Nanobody design against a bacterial VapC family toxin

The target was a VapC family toxin, the toxic partner in a bacterial type II toxin-antitoxin system. The site combined helical residues A13, L14, A15, Q62, A66 and E69 with loop residues D16 and H55 through P59. Every structure and binding effect described here was computed, not measured.

Target sequence: MRILLDTHIVLWALADSPRLSARAREVLTDPANDCWVSSGSVWEIVIKVALGKHHLGFPLAQLEAAIAEAGFQSLDVTMRHALAVEYVKTPHADPFDRLLLAQCEVETLRLLTTDKSLSQLHVALAC

Starting binder, a 113-residue nanobody: EVQLVESGGGVVQPGGSLRLSCVASRITVSDRNMAWYRQTPGNQRDWLATIWESGSTIYADSVKGRFTVSRDNAKNTVYLQMNSLRPEDTALYYCRDYDDNYWGQGTLVTVSS

Residues are numbered sequentially along each chain, not by an antibody scheme. Each step mutated the baseline, meaning the best design up to that point.

Step 1. T50S and I58V trimmed two binder residues in CDR2. T50 had lain against target G57 and hydrogen-bonded to its backbone, while I58 had contacted target F58. The pair was flagged as probably far looser than the baseline and was dropped. No reliable pose emerged. Losing a methyl group at each position may have loosened the fit, but neither mutation was tested alone.

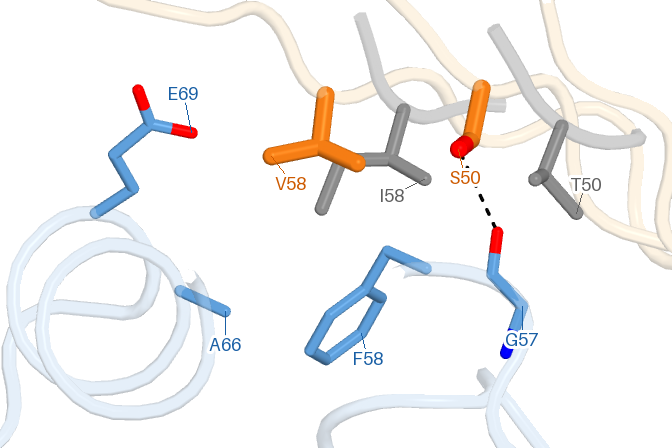
T50S and I58V near target G57, F58, A66 and E69, with old side chains gray, new ones orange and target residues blue. Throughout, dashed lines are the polar contacts of just the one model drawn; only those that persist from model to model count as bonds in the text.

Step 2. S54G removed a CDR2 side chain from a residue that hydrogen-bonded to the backbone of target A15 and touched D16. The prediction was a large impairment, so serine stayed. The complex could not be modelled with confidence; glycine lacks the hydroxyl and may also have made the loop too flexible.

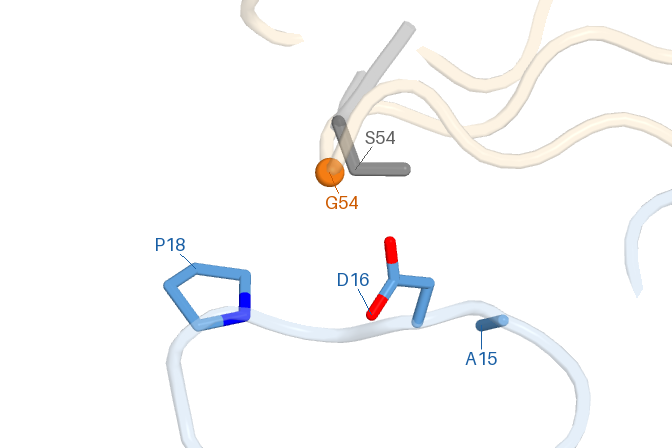
S54G beside target A15, D16 and P18.

Step 3. S54A took only the hydroxyl from the same binder serine, next to target A15 and D16. Were the binder to take it on, the expected result would be a loss of binding, and it was set aside. The pose was again uncertain. Alongside the glycine result, this suggested that the hydroxyl itself mattered.

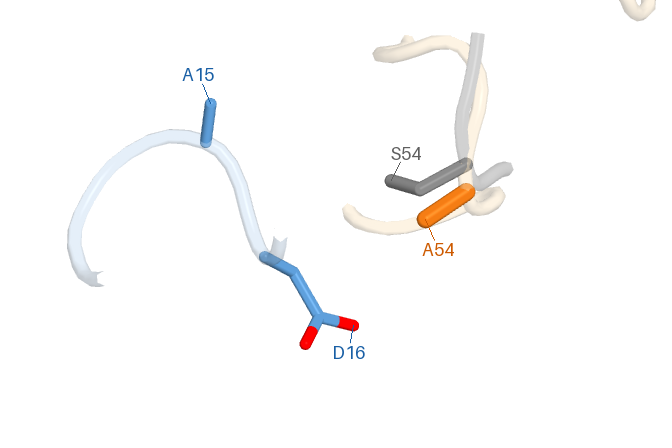
S54A beside target A15 and D16.

Step 4. S56F replaced a CDR2 serine that touched and hydrogen-bonded to target D16. The call was that predicted binding fell sharply, leaving the baseline unchanged. No dependable pose was found. A rigid, nonpolar ring was probably a poor neighbor for the aspartate.

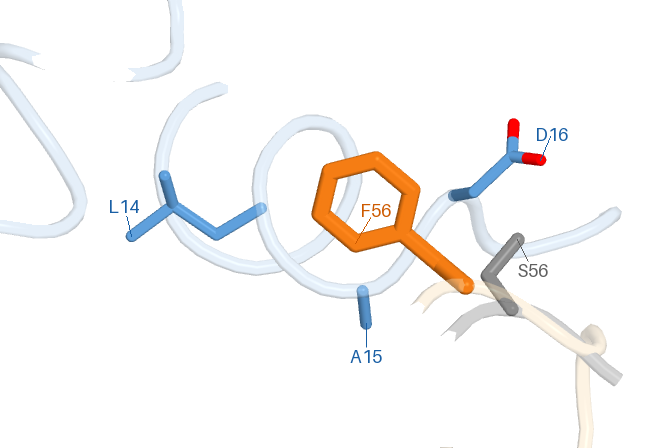
S56F beside target L14, A15 and D16.

Step 5. W52I exchanged the CDR2 tryptophan resting on target A15 and F58 for a branched aliphatic residue. The variant was rated probably much looser and was discarded. Its placement was unresolved, but the patch plausibly needed a flat aromatic face.

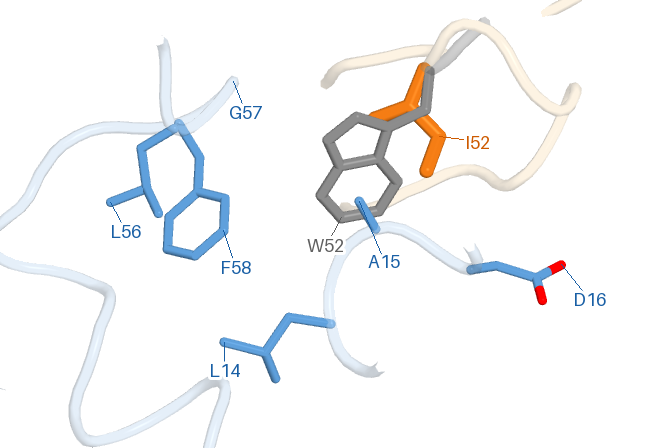
W52I, laid onto the earlier design's pose, among target L14, A15, D16, L56, G57 and F58.

Step 6. D99S altered a CDR3 residue whose backbone hydrogen-bonded to target H55. This was a probable wash, and the baseline stood. Serine kept the same bond, suggesting that the main chain supplied the contact and that removing the charge alone offered little.

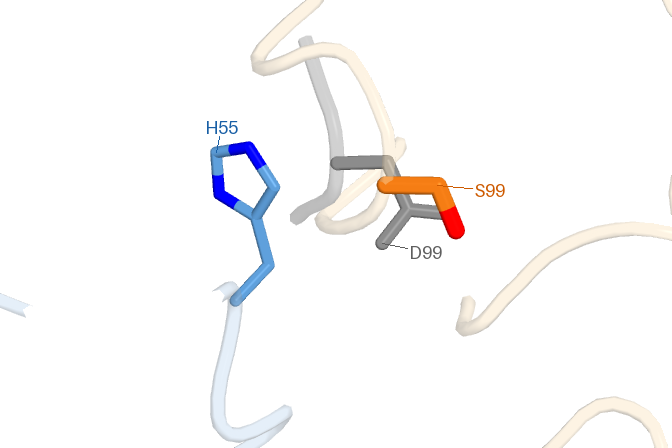
D99S beside target H55.

Step 7. N33S and I58Y changed the binder's CDR1 and CDR2 together. N33 had only grazed target H55 and G57, and I58 had sat against target F58. Adopting both was predicted to cost a great deal of binding, so neither was kept. There was no trustworthy pose. Tyrosine may have crowded the interface, though its effect could not be separated from the serine's.

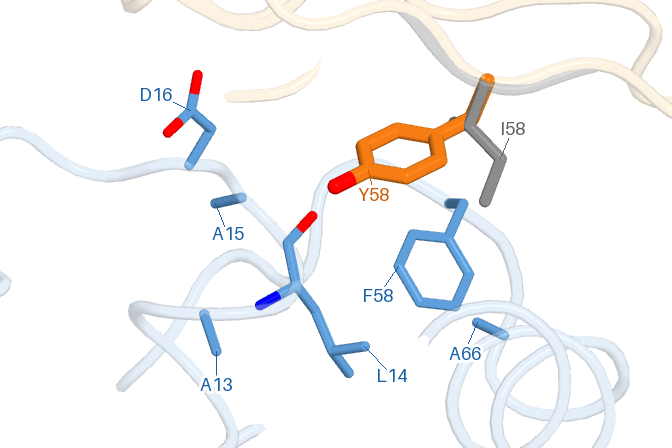
I58Y, laid onto the earlier design's pose, near target A13 through D16, F58 and A66.

Step 8. D99N put an amide on the CDR3 residue whose backbone bonded to target H55. Predicted binding went up, and this became the baseline. N99 kept the bond and also nestled against H55, while binder N33 and W52 gained hydrogen bonds to the backbones of target H55 and L56, respectively. Since serine had made no difference, the amide's shape probably mattered beyond its neutrality.

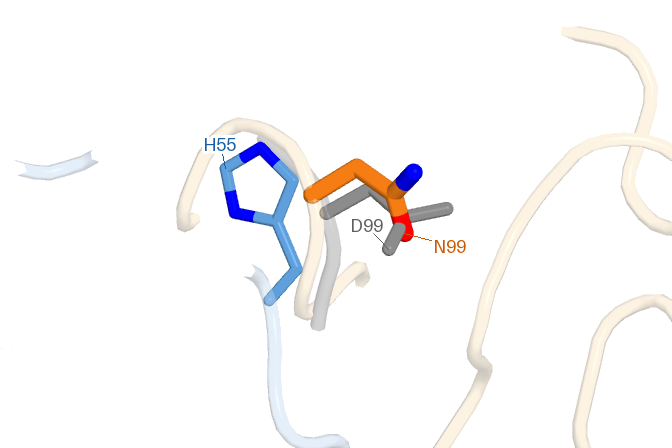
D99N beside target H55.

Step 9. S54L placed a larger, hydrophobic residue where the binder's serine bonded to the backbone of target A15. It came out as probably looser than the baseline and was not retained. Leucine reached target P18 but gave up the A15 bond. Nearby packing rearranged, and the new hydrogen bonds from binder N33 and W52 disappeared. Added bulk apparently could not replace the hydroxyl.

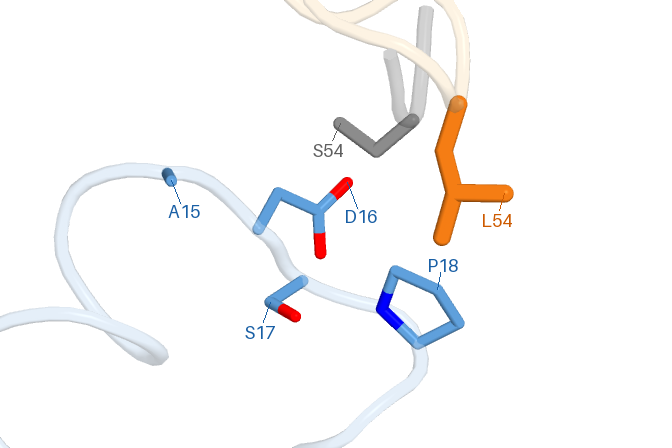
S54L beside target A15, D16, S17 and P18.

Step 10. Y98N removed the CDR3 ring lying across target G57 and F58. A severe impairment was predicted, and tyrosine remained. No convincing pose formed, probably because a small polar side chain could not cover this stretch of loop.

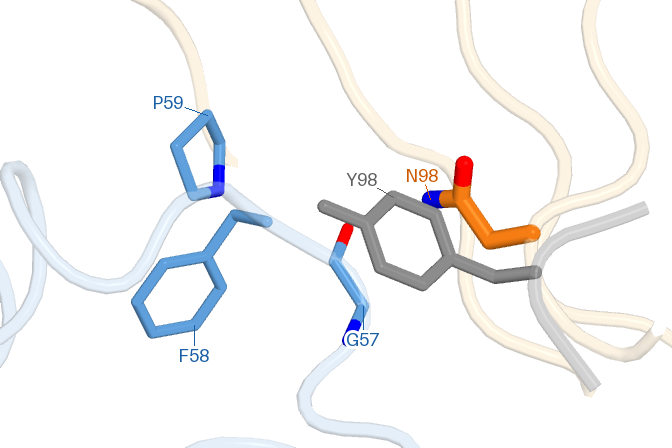
Y98N beside target G57, F58 and P59.

Step 11. W52F shrank the binder ring that now touched target L14, A15 and F58 and hydrogen-bonded to the L56 backbone. The expected result was an improvement in binding, and the mutation was carried forward. F52 held A15 and F58 but lost the other two contacts, while binder S56 regained contact with target D16. The contacts did not readily explain the gain; perhaps a smaller aromatic ring sat more comfortably.

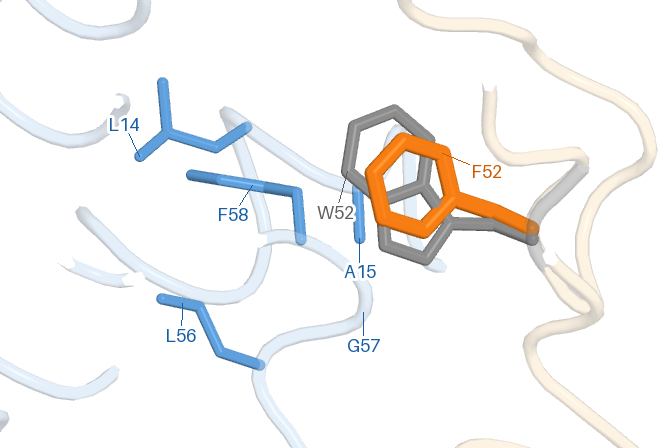
W52F among target L14, A15, L56, G57 and F58.

Step 12. N99L swapped out the binder asparagine that leaned on target H55 and bonded to it through the main chain. The call on modelled binding was down, so N99 stayed. Leucine still touched H55, but the backbone bond passed to binder Y98. A nonpolar side chain of similar size seemed to seat CDR3 less well.

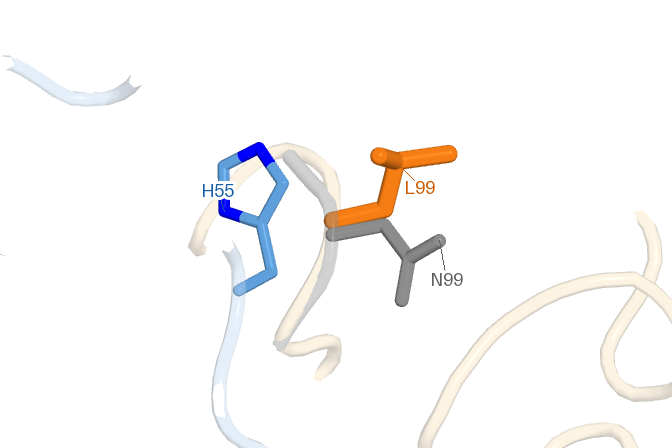
N99L beside target H55.

Step 13. N33H and S56K were introduced together. Binder N33 had bonded to the backbone of target H55 and touched G57; binder S56 had touched and bonded to target D16. The pair was flagged as probably tighter and became the baseline. H33 kept its predecessor's contacts and added packing against H55. K56 lay along target L14 and D16 and bonded to the A13 and L14 backbones, while binder F52 reached L14 and S54 reached D16. Lysine's length and charge plausibly suited the exposed carbonyls, but the credit belonged to the pair.

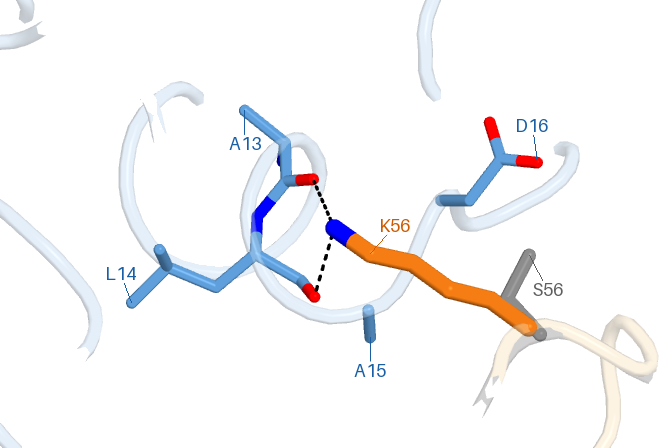
S56K beside target A13, L14, A15 and D16.

Step 14. Y98I replaced the binder tyrosine, which covered target G57 and F58 and now bonded to the F58 backbone. This was a probable impairment and was dropped. Isoleucine touched only G57. Binder S54 gained a bond to the target D16 backbone, but F52 lost target L14 and K56 lost its bond to target A13. Hydrophobicity without a broad ring seemed insufficient.

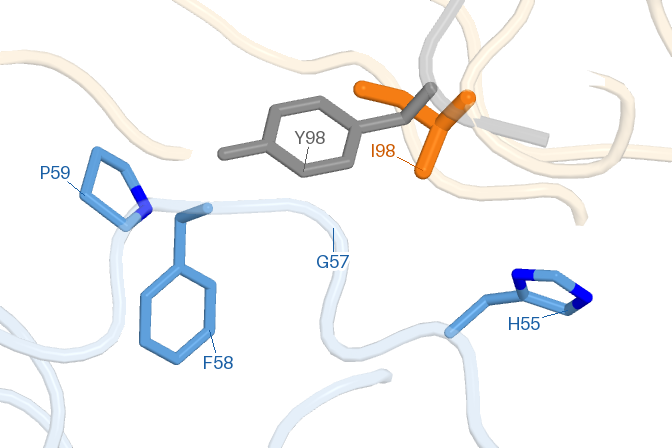
Y98I beside target H55, G57, F58 and P59.

Step 15. Y98W enlarged that same binder ring over target G57 and F58. Taking it on was predicted to improve binding, and it entered the baseline. W98 gave up the hydrogen bond but spanned target H55, G57, F58 and P59. Together with the asparagine and isoleucine results, this suggested that aromatic coverage mattered most here.

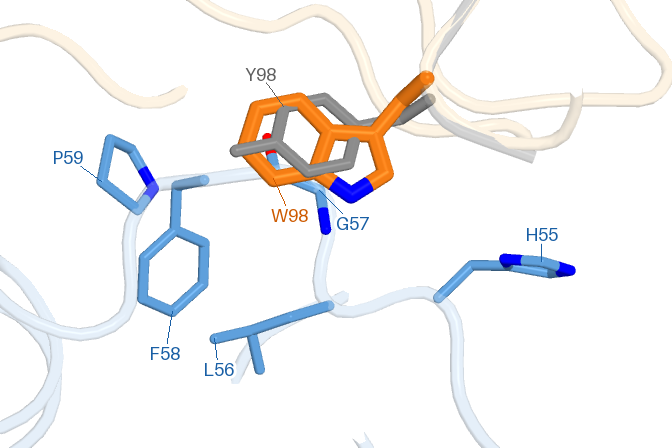
Y98W beside target H55 through P59.

Step 16. H33Q replaced the CDR1 histidine that rested on target H55 and G57 and bonded to the H55 backbone. Predicted binding was down, and histidine was kept. Glutamine preserved those contacts and added a bond to the G57 backbone, and binder S54 bonded to the target D16 backbone, but N99 lost its packing on H55. Extra hydrogen bonds apparently did not make up for the ring's fit.

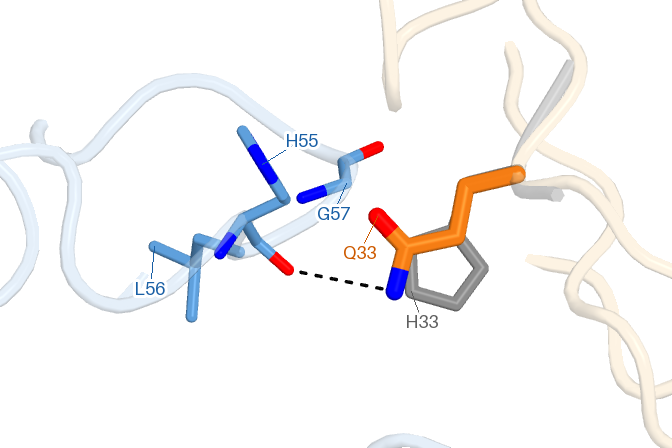
H33Q beside target H55, L56 and G57.

The best design came from step 15 and carried N33H, W52F, S56K, Y98W and D99N. It was predicted to bind far better than the start, with a confidently modelled interface.

Final sequence: EVQLVESGGGVVQPGGSLRLSCVASRITVSDRHMAWYRQTPGNQRDWLATIFESGKTIYADSVKGRFTVSRDNAKNTVYLQMNSLRPEDTALYYCRDWNDNYWGQGTLVTVSS

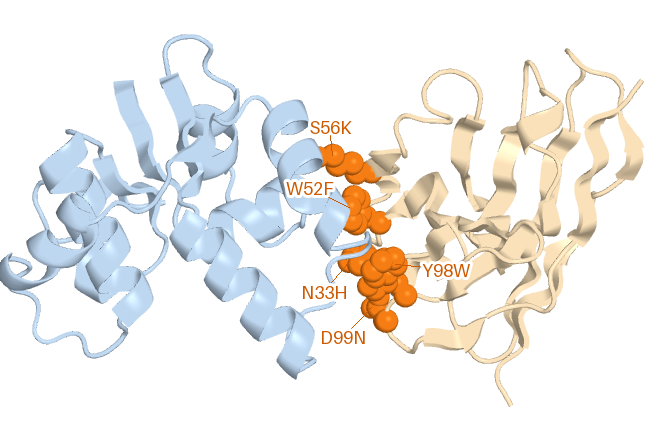
The final complex, with the target pale blue, the binder pale orange and side chains that differ from the start as orange spheres.

The predictions favored a binder that covered the target's H55 to P59 loop with rings: tryptophan at binder position 98, histidine over glutamine at 33, and phenylalanine at 52, bridging to target A15. Asparagine was preferred at 99, where it packed against target H55 in the final model. Near target L14 to D16, they favored serine at binder 54 and, with H33, lysine at 56, both bonding to the target backbone.

Binder T50 and I58, against target G57 and F58 respectively, were changed only in paired mutations and seemed safest left alone. Two framework contacts persisted untested: binder W47 on target F58, P59 and Q62, and a salt bridge from binder K64 to target E69. The predictions argued against losing the aromatic ring at binder 52 or 98, losing the hydroxyl at 54, or placing phenylalanine at 56 or leucine at 99.